The starting design is a 75-residue minibinder of two helices joined by a long acidic loop, and its target is a Rho family small GTPase from Naegleria. All structures and binding outcomes here are computed, not measured.

Target sequence: MPSNETEIKCVVVGDGAVGKTCLVKVYVDNKFPEGYVPTVFENTYLIKEYRGLRVNLGIWDTDRLRPLSYPGANIIVLCLSIVGIKPFDNINYKWLPEVRHHCPNIPYVIAATKSDLREDPQSLKELSNKGLQPVTTEQVKEFSDEIKAFGYQECSSRLNKGVNELFELVMKAVLFPNEGANSKASSSASSADAKKKNCLLM

Starting design: QNYDQYDYNNIEGLIRALRALVREYLELGGEEVEDEDFDEIEGDFTEEEEREILRDLIRDYLRLLRRRRRQRQQQ

This is the structural model for those sequences.
């Protein structure tokens, strides 16, 4: 009898400053790291259960020589920092075009990171000096809808909040694709999926 | 396929091994493989760091390939 085990390859994209590596380490270790955190992370493999399904979850980093991590991806996590410099432009003009080129037929979700810094005085001062403000939740939602993301999750690695929910959203996007904010009716989606190439070779 | 014949001390050899490996993995999964020219590899890494990352990627894709091969044998 075949196993009810599902392999999910998740590729996390975003600038190093958005805290991609720390986000993944917090998910894996369930605690904030106490020392040096590398700019890139080794690919990580976890066994998870989601709604009665056993999932072999692989978490891959695009900063390990782009675009070599994309082939075989089932889901992309687009990271932006809530206190970043023009974070929506960074996704619109750098990451999303690359993702759509290499993985035109797979879903993506938004991880809005560093949510604990939205009221941090130092972060507010640094943004204000550049004429900027932290990203609001309403802006994340509007951006998610604009780019047709499956969904979004605000998170804080430092406080370990929203991190588990992010990766539950990742598994949901792959296993229950019709439950997204921007999904189509099921009959239309099944025909399109049967004929597509998921990712380019390189 | 036997991936031991590639030159793992050379960036070009590692890239050739990785391309062949990924192609087999995708083809065994029933995906149509689309070749494109390799425009750029991006990252601020030394050449030795690049080689190590490529070896790690090959190991990771081999893990995926071996799992897919086992599933195919069960069918």
């Amino acid at each position: 009898m075949p196993s009810n085990e599902t392999e999910i390859k998740c590729v996390v994209v975003g600038d190093g400053a958005v805290g991609k590596t720390c986000l993944v380490k917090v998910y894996v270790d369930n605690k904030f790291p106490e020392g040096y955190v590398p700019t890139v992370f080794e690919n990580t493999y976890l066994i998870k259960e989601y709604r009665g399904l056993r999932v072999n979850l692989g978490i891959w980093d695009t900063d390990r020589l782009r675009p070599l991590s994309y082939p075989g991806a089932n889901i992309i996590v687009l990271c932006l920092s809530i206190v970043g410099i023009k974070p929506f432009d960074n996704i619109n003009y750098k990451w999303l075009p690359e993702v759509r080129h290499h993985c035109p037929n797979i879903p993506y979700v938004i991880a809005a990171t560093k949510s604990d810094l939205r009221e941090d005085p130092q972060s507010l001062k640094e943004l204000s000096n550049k004429g900027l403000q932290p990203v609001t939740t309403e802006q994340v939602k509007e951006f998610s809808d604009e780019i047709k993301a499956f969904g979004y999750q605000e998170c804080s690695s430092r406080l370990n909040k929203g991190v588990n929910e992010l990766f539950e959203l990742v598994m949901k996007a792959v296993l229950f694709p019709n439950e997204g904010a921007n999904s189509k009716a099921s009959s239309s989606a099944s025909s399109a999926d049967a004929k597509k190439k998921n990712c380019l070779l390189m | 396929q036997n991936y031991d014949q590639y030159d793992y001390n050379n960036i070009e050899g590692l890239i050739r091994a990785l391309r062949a490996l990924v192609r087999e993995y995708l083809e065994l999964g029933g995906e149509e493989v689309e070749d494109e020219d390799f425009d750029e590899i991006e990252g601020d890494f030394t050449e030795e760091e690049e080689r190590e990352i490529l070896r790690d990627l090959i190991r990771d894709y081999l893990r995926l390939l071996r799992r897919r091969r086992r599933q195919r044998q069960q069918q």

Helix 1 lies against target L68, P71 and the C-terminal tail. The loop contacts that tail, target H101 and target L65–L68. Helix 2 runs from target R64 and L65 past W60 to E5 and E7. Mutations always refer to the binder.

## Trial 1: R19Q+L26I

R19 rests against target M202, and L26 grazes target P71 and G72. Predicted binding by the variant falls far behind that of the starting design. No reliable pose emerges, and the two mutations cannot be separated.

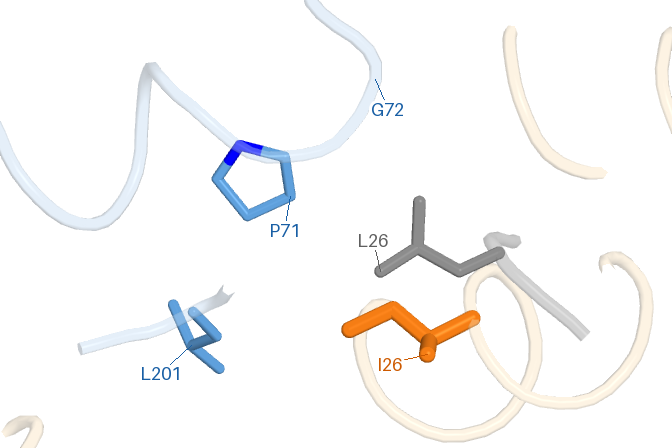
L26I near target P71, G72 and L201, with the old side chain gray, the new one orange and target residues blue. Dashes in these pictures mark polar contacts in a single prediction; the text goes by what most predictions agree on, which may be fewer bonds.

## Trial 2: Y25L+I53F+R67I

Y25 brushes target G72, I53 contacts target R64 and L65, and R67 forms salt bridges with target E5 and E7. The modelled grip is much looser than before. The variant cannot be placed with confidence, leaving the cause open.

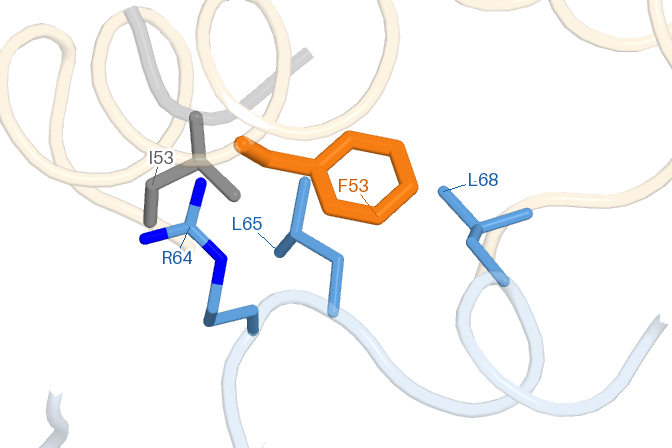
I53F overlaid on the earlier pose, with target R64, L65 and L68.

## Trial 3: E36Q+E42R+I53F

E36 hydrogen-bonds to target H101, E42 pairs with target R66, and I53 lies against target R64 and L65. Together the mutations greatly weaken predicted binding. The pose is uncertain, though reversing a charge beside target R66 could contribute.

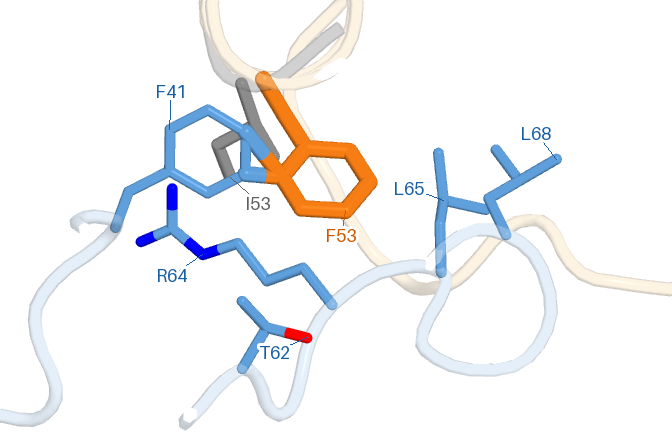
I53F with target F41, R64, L65 and L68.

## Trial 4: E31Y+G43E+R67I

E31 touches target N198, G43 has no stable contact, and R67 pairs with target E5 and E7. Predicted binding surpasses that of the starting design, and this variant becomes the working design.

The pose shifts. Y31 spreads along target K196–N198, E43 has no steady partner, and I67 only skims target E7 and N56 while binder R68 takes up a salt bridge to E7. The broad tyrosine ring may suit the tail, but no mutation is isolated.

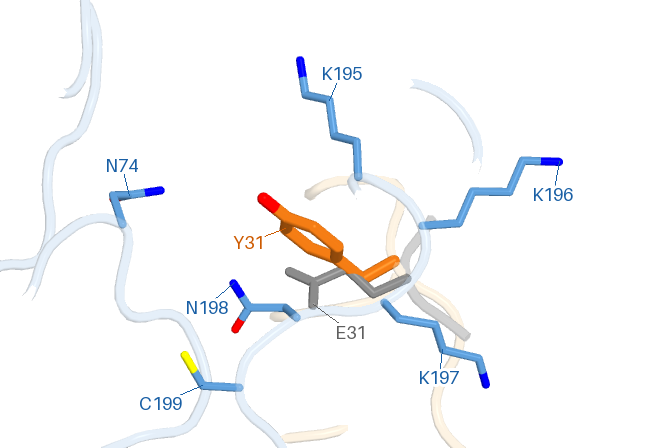
E31Y with target N74 and K195–C199.

## Trial 5: E36Y

In the shifted pose, E36 has no lasting contact. The variant's computed grip is tighter, and E36Y is carried forward. Y36 only grazes target L201, but binder V22 and V33 now meet that residue and R19 regains target M202. The benefit may be indirect, through better seating of the tail.

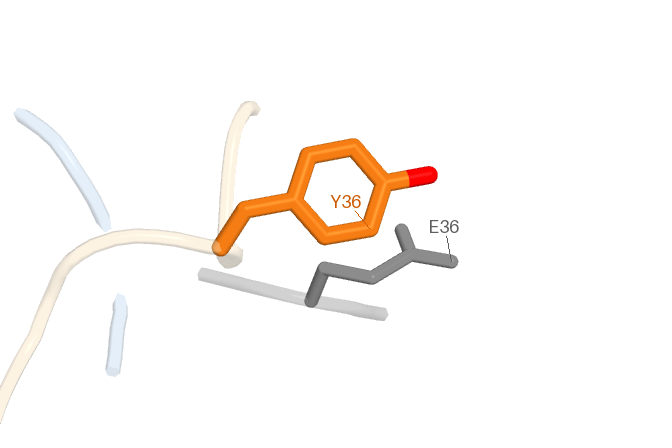
E36Y, with no target residue close enough to draw.

## Trial 6: G29A+I53F

G29, in helix 1, has no regular partner, while I53 contacts target R64 and L65. The pair sharply weakens predicted binding. A29 gains no contact, F53 meets target F41 and L65, and binder L54 loses target L65. Either mutation could be responsible.

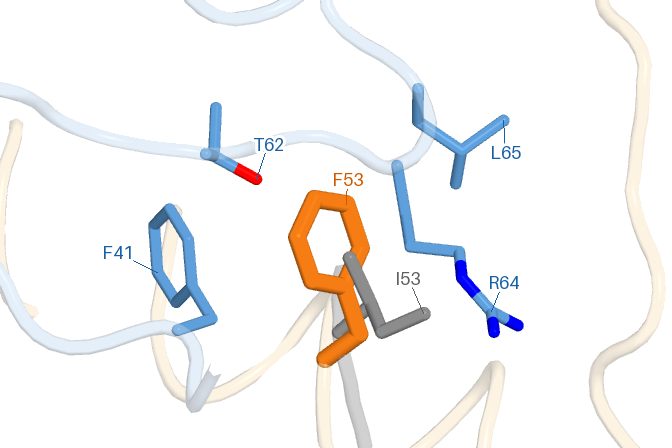
I53F with target F41, T62, R64 and L65.

## Trial 7: Y25L

Y25 now hydrogen-bonds to target E7. Predicted binding trails that of the working design by a wide margin, with no dependable pose. Leucine lacks the tyrosine's reach and hydroxyl, so losing this bond is the likely cause.

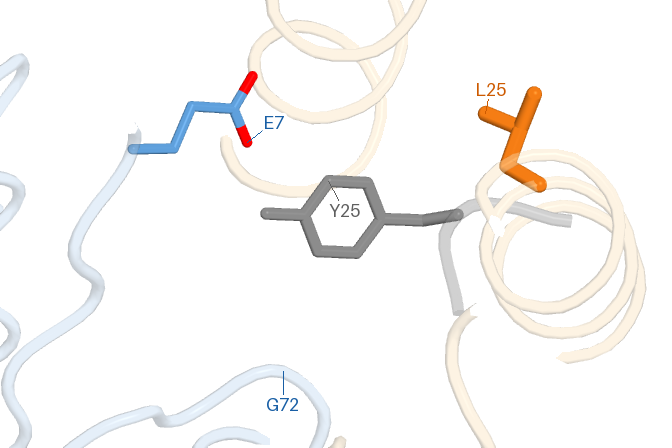
Y25L overlaid on the earlier pose, with target E7 and G72.

## Trial 8: E42R+I53F

E42 no longer has a steady contact, and I53 sits against target R64 and L65. The modelled grip is looser. R42 brushes target L65 and F53 rests on it, while binder L54 again loses it, suggesting that the ring crowds its neighbour.

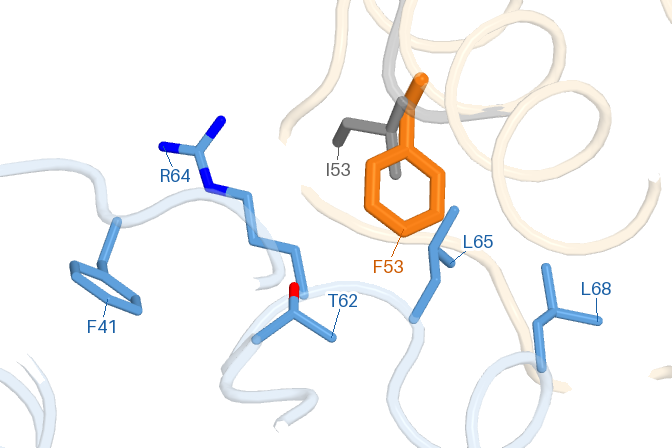
I53F with target F41, R64, L65 and L68.

## Trial 9: Y36D+I67F

Y36 grazes target L201, and I67 touches target E7. The pair improves predicted binding, and both mutations join the working design.

D36 hydrogen-bonds to target H101, contacts target L200 and M202, and pairs backbone to backbone with target L201. F67 covers target E5, E7 and N56. The short carboxylate may pin the loop to the tail while the ring fills out the strand contact, though their shares are unresolved here.

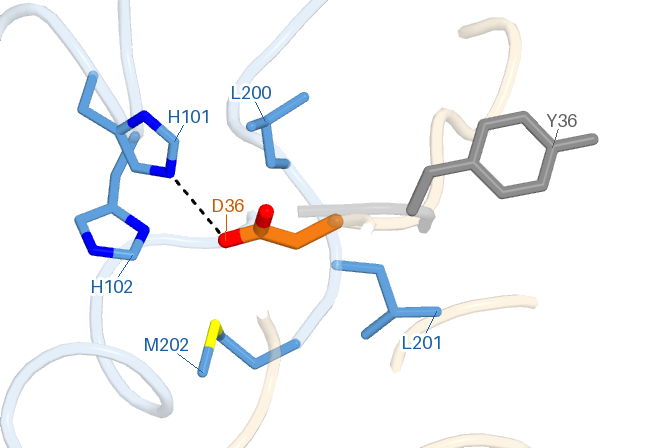
Y36D with target H101, H102 and L200–M202.

## Trial 10: I53F

I53 lies against target R64 and L65. Predicted binding falls far short of the working design's. F53 keeps both contacts and adds target F41, but binder L54 loses target L65 and D36 loses its bond to target H101. Phenylalanine appears too bulky here, disturbing more than it adds.

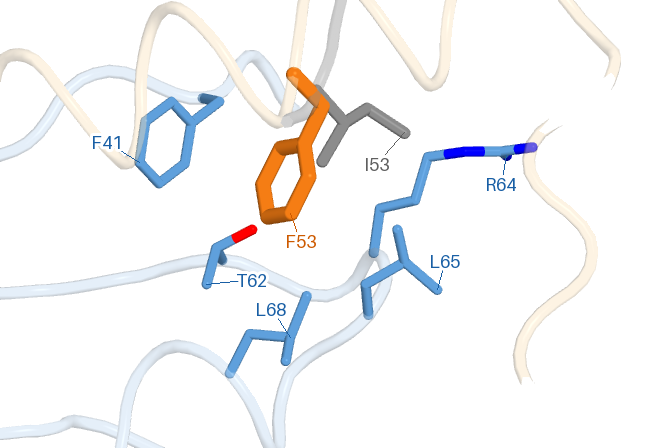
I53F with target F41, R64, L65 and L68.

## Trial 11: G29A

G29 lightly touches target K196. The computed grip is far looser. A29 has no stable contact, binder Y31 loses target K196, and R19 loses its hydrogen bond to target M202. Glycine may permit a backbone turn into the loop that alanine resists.

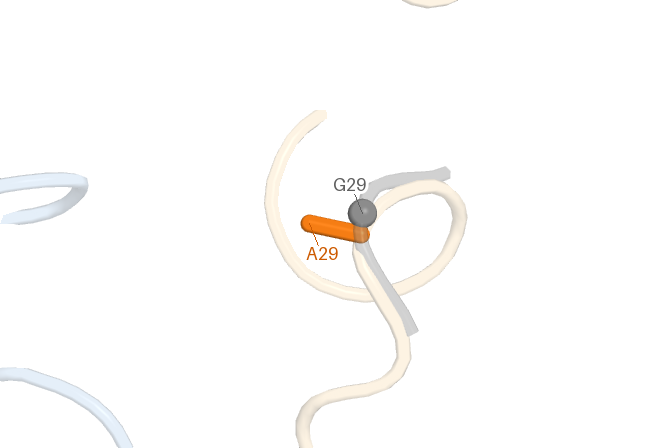
G29A, with no target residue within drawing range.

## Trial 12: V22L+I53F

V22 sits between target P71 and L201, and I53 against target R64 and L65. The pair greatly weakens predicted binding. The pose shifts, L22 retains only a slight touch on target P71, and F53 again reaches target F41. Since I53F alone is costly, the effect of V22L is unclear.

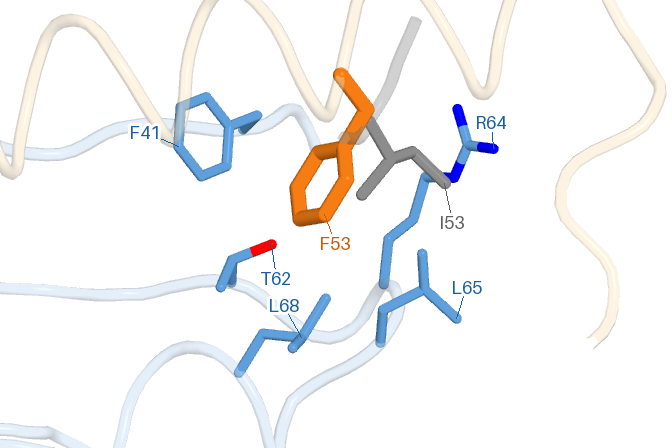
I53F with target F41, R64, L65 and L68.

## Trial 13: Y25L+I53F

Y25 bonds to target E7, and I53 contacts target R64 and L65. Predicted binding lags far behind the working design's. No trustworthy pose results, consistent with the cost of each mutation alone.

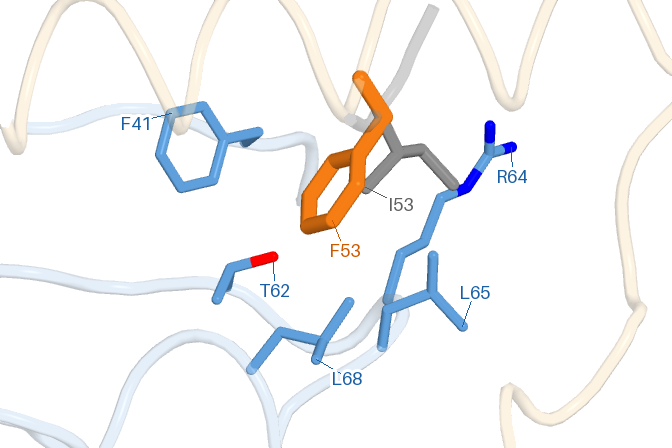
I53F with target F41, R64, L65 and L68.

## Trial 14: L18M

L18 rests against target L68. The modelled grip is much looser. M18 keeps that contact, but binder L26, E32 and D36 lose their links to target P71, K195 and H101, respectively. Flexible methionine may seat helix 1 less firmly, though the local contact does not explain the drop.

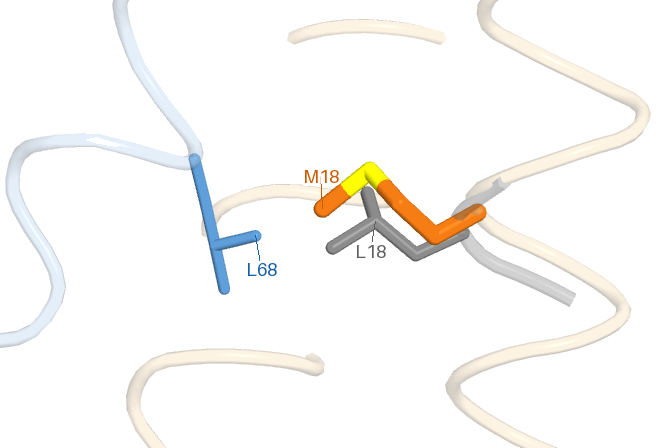
L18M with target L68.

## Trial 15: G13E+E50Y+I58V

G13 and I58 have no steady target contact, and E50 skims target L65. The combination severely weakens predicted binding. Without a credible pose, the contacts offer no explanation.

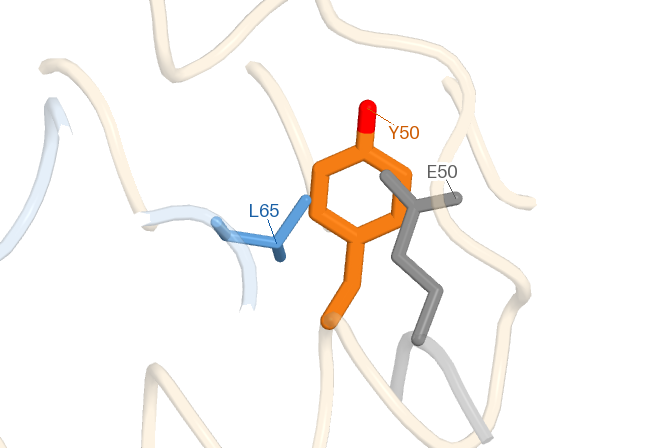
E50Y overlaid on the earlier pose, with target L65.

## Trial 16: F67I

F67 covers target E5, E7 and N56. Predicted binding drops far below that of the working design. I67 only brushes target E7 and N56, and binder R19, V33 and E34 lose contacts with the tail. The broad ring probably anchors this end of helix 2 better than isoleucine can.

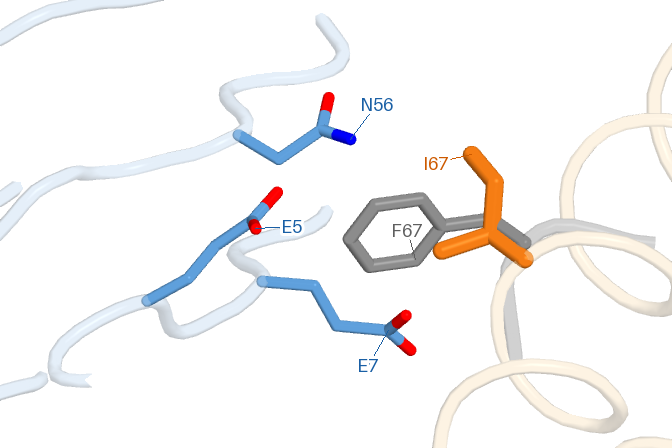
F67I with target E5, E7 and N56.

## Trial 17: Y31L+F45Y

Y31 lies along target K196–N198, and F45 against target R64 and L65. The computed grip is looser. Both replacements keep those partners, but binder L26, E32 and E34 lose tail contacts. Leucine may support the tail less well, although F45Y could also contribute.

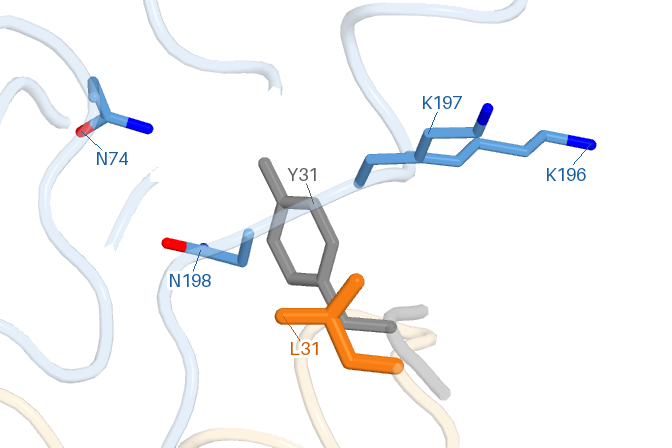
Y31L with target N74 and K196–N198.

## Trial 18: D36Y

D36 bonds to target H101 and the L201 backbone, and touches target L200 and M202. D36Y weakens predicted binding. Y36 keeps both bonds but not target M202, and binder L26 loses target P71. Tyrosine outperformed glutamate earlier, so charge alone seems insufficient, and aspartate's compactness may matter.

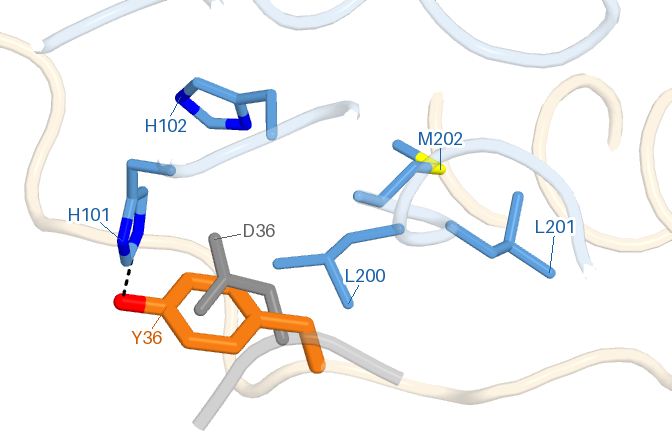
D36Y with target H101, H102 and L200–M202.

## What the predictions favor

The best design is that of trial 9, carrying E31Y+E36D+G43E+R67F relative to the start. Its predicted binding is far stronger than the starting design's, and its interface is modelled with confidence.

Final design: QNYDQYDYNNIEGLIRALRALVREYLELGGYEVEDDDFDEIEEDFTEEEEREILRDLIRDYLRLLRFRRRQRQQQ

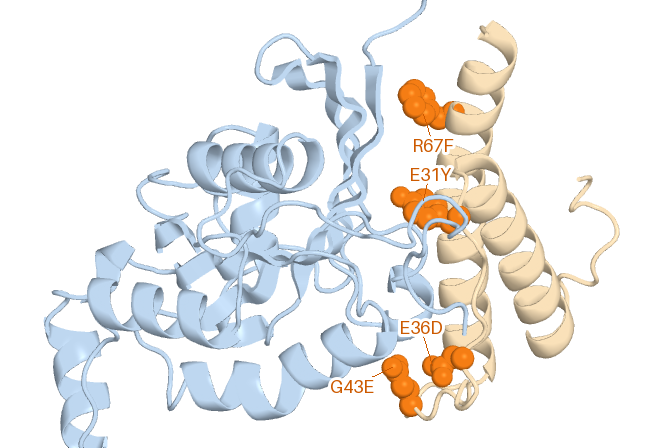
The final complex, with the target pale blue, the binder pale orange and side chains that differ from the start as orange spheres.

At the target's strands, the predictions favor a broad ring at binder position 67, over target E5, E7 and N56, and a hydrogen-bonding tyrosine at 25, facing target E7. Along the tail they favor a compact aspartate at 36, beside target H101, and glycine at 29. Tyrosine at 31 also appears useful, though it is never tested alone, and the contribution of E43 is unknown.

At target L65 and L68, the predictions favor the aliphatic binder residues I53 and L18. Binder D56, D60 and Y61 add polar contacts to target R64, N43 and K9, respectively, but remain untested. The substitutions to avoid are phenylalanine at 53, methionine at 18, alanine at 29, leucine at 25 and isoleucine in place of F67.